# An antibody Fv against a DUF2200 protein from Cyclobacterium qasimii

Target, a DUF2200 domain-containing protein: MHQVIEWLTGYDEKQQQALIASKATFETFFQQATLNPNVHLIKGLICGYRVEEITNQLTQQVRWLNKLVDELAKGKKMEKIMRVN

Starting Fv: VH: EVQLVESGGGVVQPGRSLRLSCAASGFTFSSSHMHWVRQAPGKGLEWVAVIWYDGSEKYYADSVKGRFTISRDNSKSTLYLQMNNLRAEDTAVYYCAREELLESSSEGLLSNVLDYWGQGTLVTVSS VL: QSVLTQPPSVSAAPGQKVTISCSGSSSIILFYEISWYQQLPGTAPKLLIYDNSSRLSGIPDRFSGSKSGTSATLGITGLQTGDEADYYCGTALSSDEPFVFGGGTKLTVL

Backbone model:
């Protein structure tokens, strides 16, 4: 779990724990993140939408996270979850 | 005013089929994903199926996959559920529900909810 | 077993406060928006709360939602006999099962 979040956001495990403990909003969470340059490779359905077609920036960022979390829960291998060029 | 009215419920024997309808009014039906949700007597809500606003995607709970088919006719503002090979555990009140994207009160996140529900139609599967 | 777990029942006297929990895996509770639905006896469910804590227009501020750790919580203060109902948490979730509900909680107002 924390490895997927680190890949997406650049936050290490300690930073993730601090953000959760402070009850940071998703807006704060993503505003301070260093997004992986390969986020454009995250595609497919999540929460009833194709993530690549979402135009609201915050909503897309959250759905990127949701998509990767769903893949992990379904047993996708970490090297497939962590998109590479 | 948004209204959803289900019909087509009844008493049937196991192995038979029923087709449910949901008549929609008061909103642009062709712009909304639509859901079926069921509730067995004395039990909780169980999500059954969704169809996208344009009919392009359909998804089903594992408990009904292969037996139930969701469909819609946007020219008639009507949602359907074809239920084949009915089983006793399919006995429930069946609700249609509209999906909506609501903006968070605090930060511009759009959240999926089921904001309007019909009154339900009862399906009883009994020998 | 349900992906979202709720206690089967809670009770309190009129005027008191009650909380209803909705528990799930940390991956769900941390990262997905929770909605809350009220089902009065003999009626269809009705949306109360979306995005964890946002009240739908017309819902009294006695109803509140929050999220902490692995649990989402519906709080109801100033309980009235008319609040006696079943309450469900729900979320839009996966790519192939886009909406799920908790098992429901029956609130009895004594």

The site combined a loop, Leu45 to Arg50, with a largely helical surface including Ile5, Ile20, Phe26, Glu27 and the stretch from Leu58 to Lys74. Binder residues are marked HC (heavy chain) or LC (light chain), numbered sequentially along each chain; unmarked residues belong to the target.

All structures and binding outcomes here were computed, and none was measured. Each step was compared with the template, the best design up to that point.

## CDR-H3 and its light-chain neighbours

Step 1 was HC Leu110→Gln. The leucine lay against Asn56, its backbone hydrogen-bonded to Thr59 and Arg63. The substitution made no real difference to predicted binding, and the template stayed. Glutamine kept those contacts and also rested on Thr59, suggesting that the backbone mattered more here than a hydrophobic side chain.

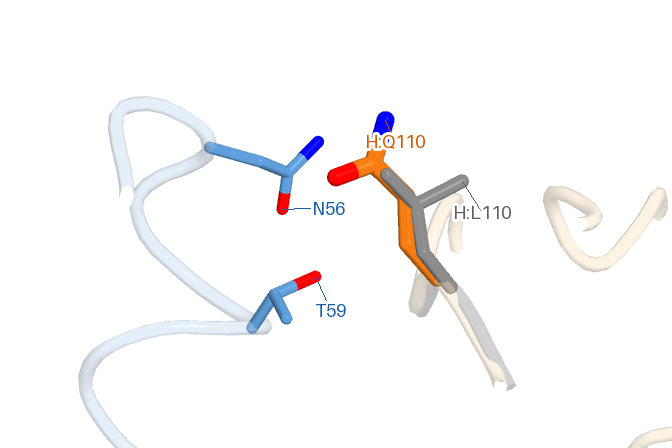
HC Leu110→Gln beside Asn56 and Thr59, with the old side chain gray, the new one orange and target residues blue. Dashes in these pictures mark polar contacts in a single prediction; a bond that most other predictions lack is treated as absent in the text.

Step 2 combined HC Leu101→Asn, HC Leu109→Phe and LC Ala92→Met. The old residues touched, respectively, Tyr49, the Leu58/Thr59/Val62 patch and Cys47. Next to the template, this variant was predicted to bind worse. The asparagine only grazed Tyr49, the phenylalanine extended to Arg63, and the methionine stayed on Cys47. CDR-H3 lost hydrogen bonds to Phe26, Arg63 and Cys47, while gaining one to Tyr49. Crowding or reduced nonpolar cover on Tyr49 could have been responsible.

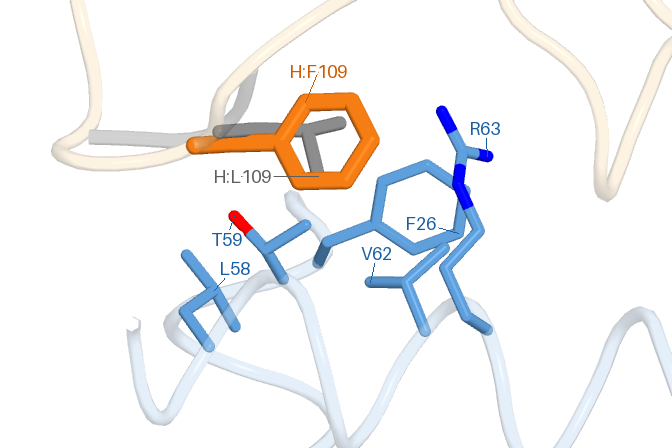
HC Leu109→Phe with Phe26, Leu58, Thr59, Val62 and Arg63.

Step 3 paired HC Leu110→Gln, at the Asn56 contact, with LC Tyr32→Phe. The tyrosine lay on Cys47 and Asn66 and hydrogen-bonded to the Asn66 backbone. The pair raised predicted affinity and became the template. Phenylalanine gave up that bond but added Ile46, while HC Leu109 reached Phe26 and LC Ser94 bonded to Lys74. Since the glutamine alone had been neutral, removing the hydroxyl probably helped, perhaps by fitting a nonpolar patch better.

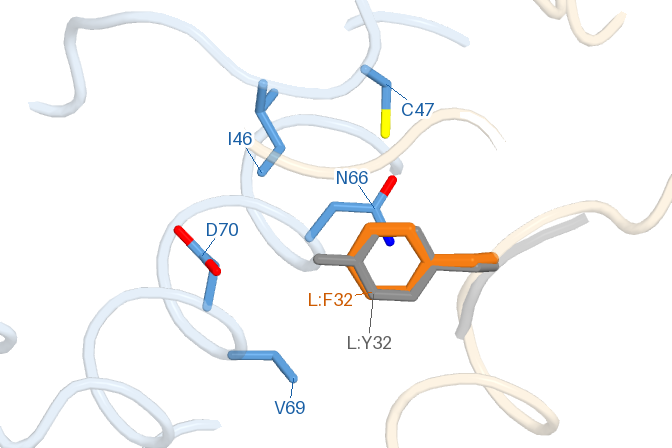
LC Tyr32→Phe with Ile46, Cys47, Asn66, Val69 and Asp70.

Step 4 took up HC Asn112→Lys and LC Phe32→Tyr. The asparagine bonded to the Cys47 backbone, and the phenylalanine contacted Ile46, Cys47 and Asn66. Modelled binding suffered badly, and both were discarded. Lysine moved to the Gly48 backbone and Tyr49; tyrosine regained its Asn66 bond and lost Ile46. The reversal probably undid the previous gain, and a long cation near Arg63 may have added to the cost.

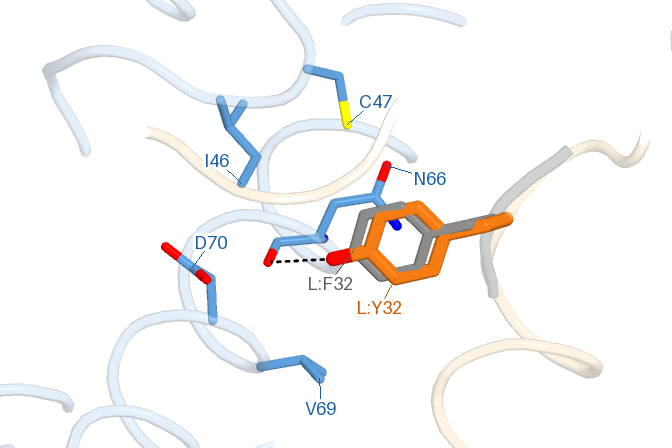
LC Phe32→Tyr with Ile46, Cys47, Asn66, Val69 and Asp70.

Step 5 introduced HC Leu109→Gly and HC Ser111→Asn. The leucine sat on Phe26, Thr59 and Val62, whereas the serine only brushed Arg63. Against the template, predicted binding was far worse, and no reliable pose emerged. Glycine plausibly removed a hydrophobic anchor and loosened the loop, though the asparagine's share was unknown.

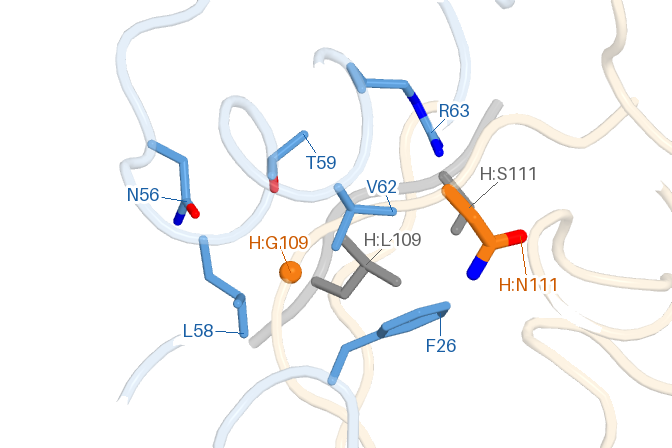
HC Leu109→Gly and HC Ser111→Asn with Phe26, Asn56, Leu58, Thr59, Val62 and Arg63.

## CDR-L1 and CDR-L3

Step 6 joined LC Leu30→Met, which replaced a contact with Ile20, to LC Asp96→Gly, which replaced the salt-bridge partner of Lys74. Predicted affinity fell far below the template's. The variant could not be placed with confidence, so its contacts were uncertain. Losing the charge pair was a plausible cause, but so was a poorer fit at Ile20.

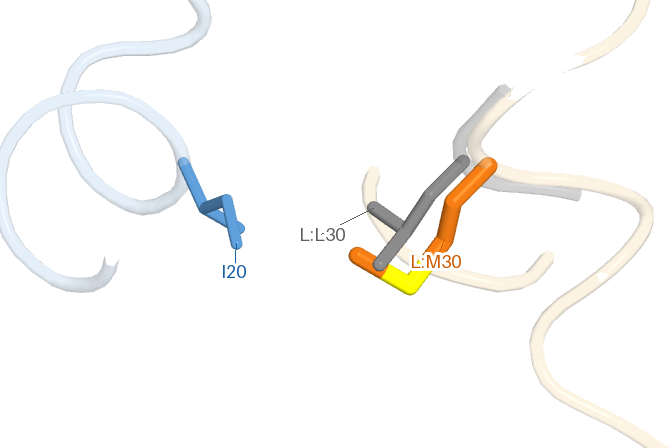
LC Leu30→Met near Ile20, with the variant laid onto the earlier design's pose.

Step 7 concerned LC Ser94→Arg, at a serine hydrogen-bonded to Lys74. It hurt predicted binding and was dropped. Arginine only skimmed Ile46, Cys47, Asp70 and Lys74, forming no salt bridge with Asp70. A bulky positive group probably sat poorly beside Lys74, even though LC Ser95 took over the hydrogen bond.

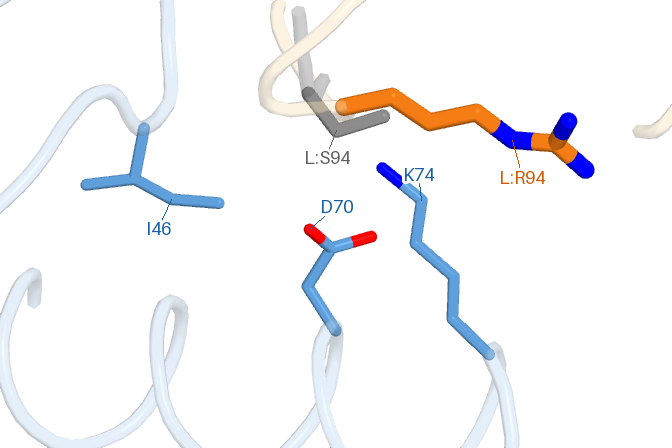
LC Ser94→Arg with Ile46, Asp70 and Lys74.

Step 8 was LC Phe31→Ile. The ring nestled among Ile5, Phe26, Leu65 and Val69, with a backbone hydrogen bond to Asn66. The variant was computed to bind far worse than the template. Isoleucine kept Leu65 and Asn66 but lost the others, and HC Leu109 came off Phe26. Hydrophobicity alone was apparently insufficient: this pocket seemed to need the ring's reach.

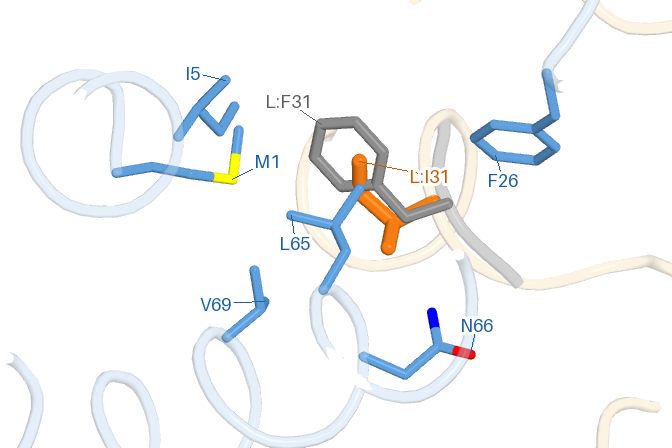
LC Phe31→Ile with Met1, Ile5, Phe26, Leu65, Asn66 and Val69.

## Around Arg63, Ile20 and the target loop

Step 9 combined HC Tyr59→Leu, HC Ser105→Gly and LC Glu33→Gln. The tyrosine rested on Leu45, the serine had no lasting contact, and the glutamate formed a salt bridge with Arg63. Together they raised predicted affinity and gave the new template. Leucine still met Leu45, glycine stayed clear of the target, and glutamine hydrogen-bonded to Arg63. HC His33 gained Tyr49, and HC Trp52 and HC Gly108 bonded to Gly48 and Asn56, while HC Glu107 lost its bonds to the Phe26 and Glu27 backbone. The loops may have settled more favorably, but no single substitution could be credited.

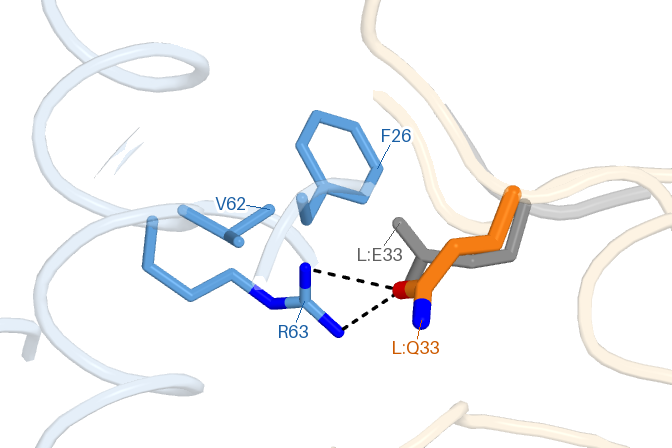
LC Glu33→Gln with Phe26, Val62 and Arg63.

Step 10 returned to the leucine on Ile20, with LC Leu30→Lys. This severely weakened modelled binding and was not kept. Lysine found no stable partner, consistent with a charged group being unable to replace a snug nonpolar contact.

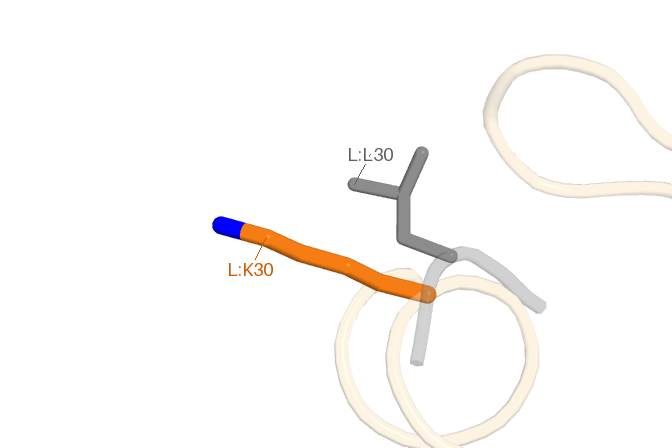
LC Leu30→Lys, with the old binder laid onto the new pose and no target residue close enough to draw.

Step 11 was LC Leu93→Phe, where leucine made only glancing contact with Ile46 and Cys47. The variant was predicted to bind better than the template and replaced it. The new residue formed a main-chain hydrogen bond with the Cys47 backbone. The ring itself showed no clear target contact, so it may have helped by shaping CDR-L3.

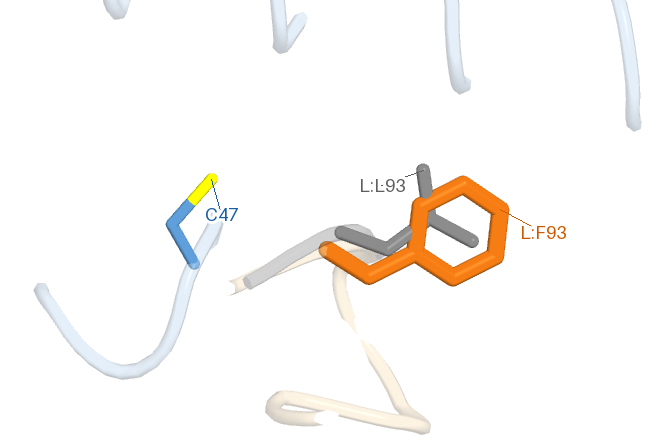
LC Leu93→Phe beside Cys47.

Step 12 made LC Ser95→Met. The serine touched Leu45 and bonded to Asp70 through both backbone and side chain. Predicted affinity stayed near baseline, leaving the template unchanged. Methionine kept Leu45 and the backbone bond and added contact with Lys74, perhaps offsetting the lost hydroxyl.

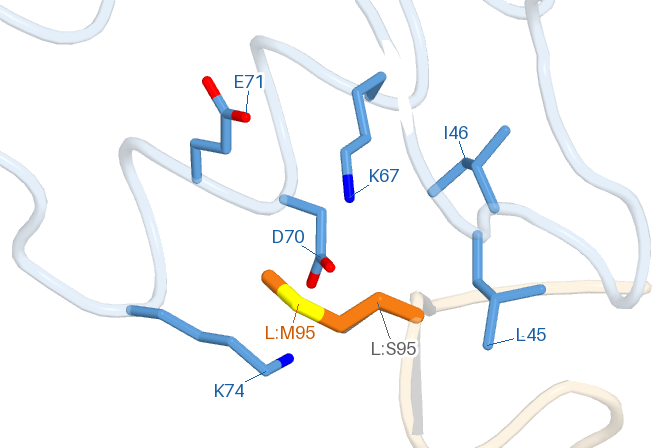
LC Ser95→Met with Leu45, Ile46, Lys67, Asp70, Glu71 and Lys74.

## Polar contacts at Tyr49, Arg50, Glu27 and Arg63

Step 13 involved HC Glu99→Met and HC Glu107→Thr. The first glutamate hydrogen-bonded to Tyr49; the second lay against Leu58 and the like-charged Glu27, with a backbone bond to Asn56. Predicted binding was essentially unchanged, and the template stood. Methionine leaned on Tyr49 and threonine kept only Glu27. Relief of repulsion may have balanced the lost contacts.

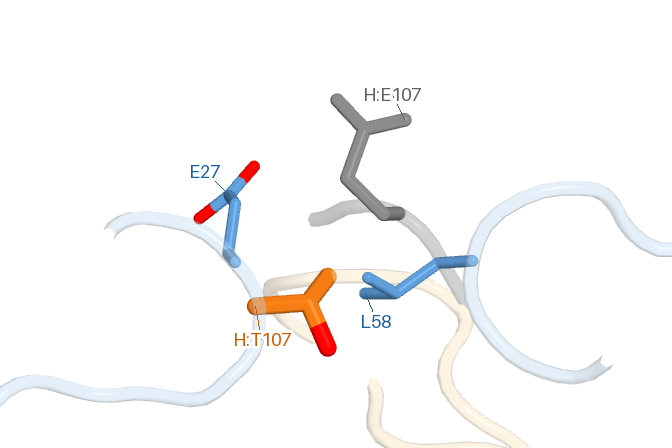
HC Glu107→Thr with Glu27 and Leu58.

Step 14 paired HC Glu57→Ser with HC Glu99→Thr, replacing a salt bridge to Arg50 and the hydrogen bond to Tyr49. Compared with the template, expected binding was far worse. Serine still hydrogen-bonded to Arg50, while threonine scarcely reached Tyr49. Since step 13 had tolerated losing the charge at HC 99, the broken salt bridge was the stronger suspect, though threonine's short reach could also have mattered.

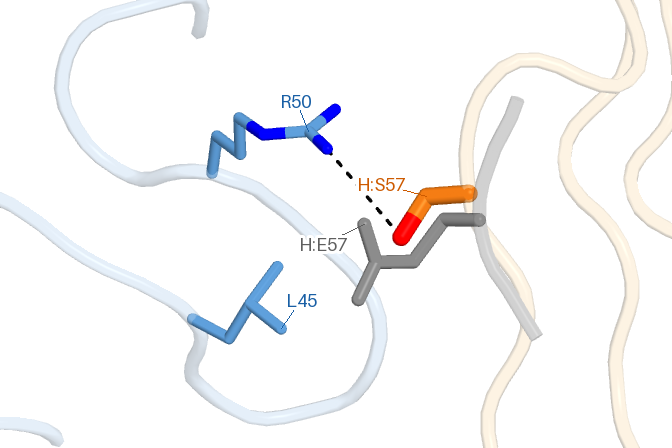
HC Glu57→Ser with Leu45 and Arg50.

Step 15 combined HC Gln110→His and LC Gln33→Trp. The HC glutamine touched Thr59 and made backbone bonds to Thr59 and Arg63; the LC glutamine also bonded to Arg63. The pair sharply lowered predicted affinity and was discarded. Tryptophan spread over Phe26, Thr59, Val62 and Arg63, and histidine met Asn56 and kept the Thr59 bond. Neither bonded to Arg63. Added bulk may have displaced CDR-H3, whose contacts around Glu27 rearranged.

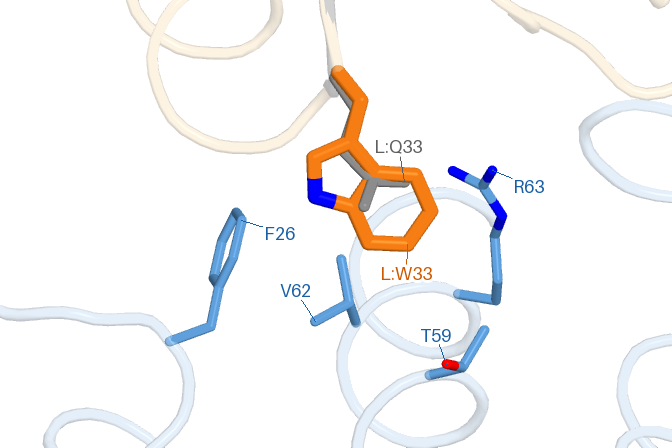
LC Gln33→Trp with Phe26, Thr59, Val62 and Arg63.

## The resulting design and the target's preferences

The best design came from step 11. It carried HC Tyr59→Leu, HC Ser105→Gly, HC Leu110→Gln, LC Tyr32→Phe, LC Glu33→Gln and LC Leu93→Phe, and was predicted to bind far better than the start, with a confidently modelled interface.

Final Fv: VH: EVQLVESGGGVVQPGRSLRLSCAASGFTFSSSHMHWVRQAPGKGLEWVAVIWYDGSEKLYADSVKGRFTISRDNSKSTLYLQMNNLRAEDTAVYYCAREELLESGSEGLQSNVLDYWGQGTLVTVSS VL: QSVLTQPPSVSAAPGQKVTISCSGSSSIILFFQISWYQQLPGTAPKLLIYDNSSRLSGIPDRFSGSKSGTSATLGITGLQTGDEADYYCGTAFSSDEPFVFGGGTKLTVL

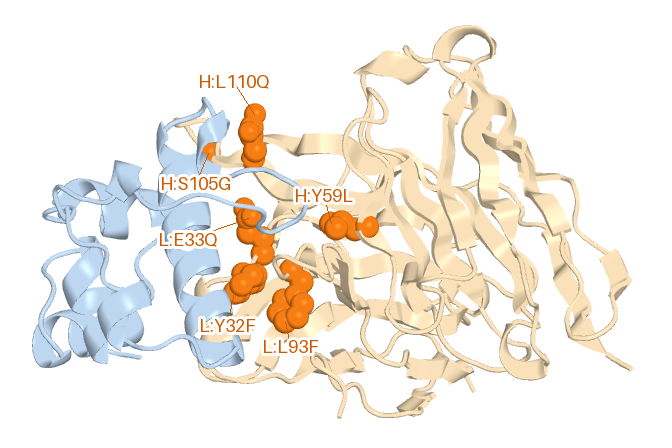
The whole final complex, target pale blue and binder pale orange, with side chains that differ from the start as orange spheres.

The predictions favored well-fitted nonpolar side chains on the helices, most clearly phenylalanine at LC 31 against Ile5 and Leu65 and leucine at LC 30 against Ile20. Along the target loop they favored phenylalanine at LC 93 and probably at LC 32.

Less directly, from combined substitutions, they supported leucine at HC 109 on Phe26 and Val62, asparagine at HC 112 by Cys47, and acids at HC 57 and LC 96 facing Arg50 and Lys74. Arg63 accepted a neutral hydrogen-bonding partner at LC 33. There was latitude at LC 95, HC 107 and, between leucine and glutamine, HC 110.

They disfavored shrinking the hydrophobic anchors, placing positive charge at LC 30 or LC 94 and, more tentatively, crowding large rings around Val62 and Arg63.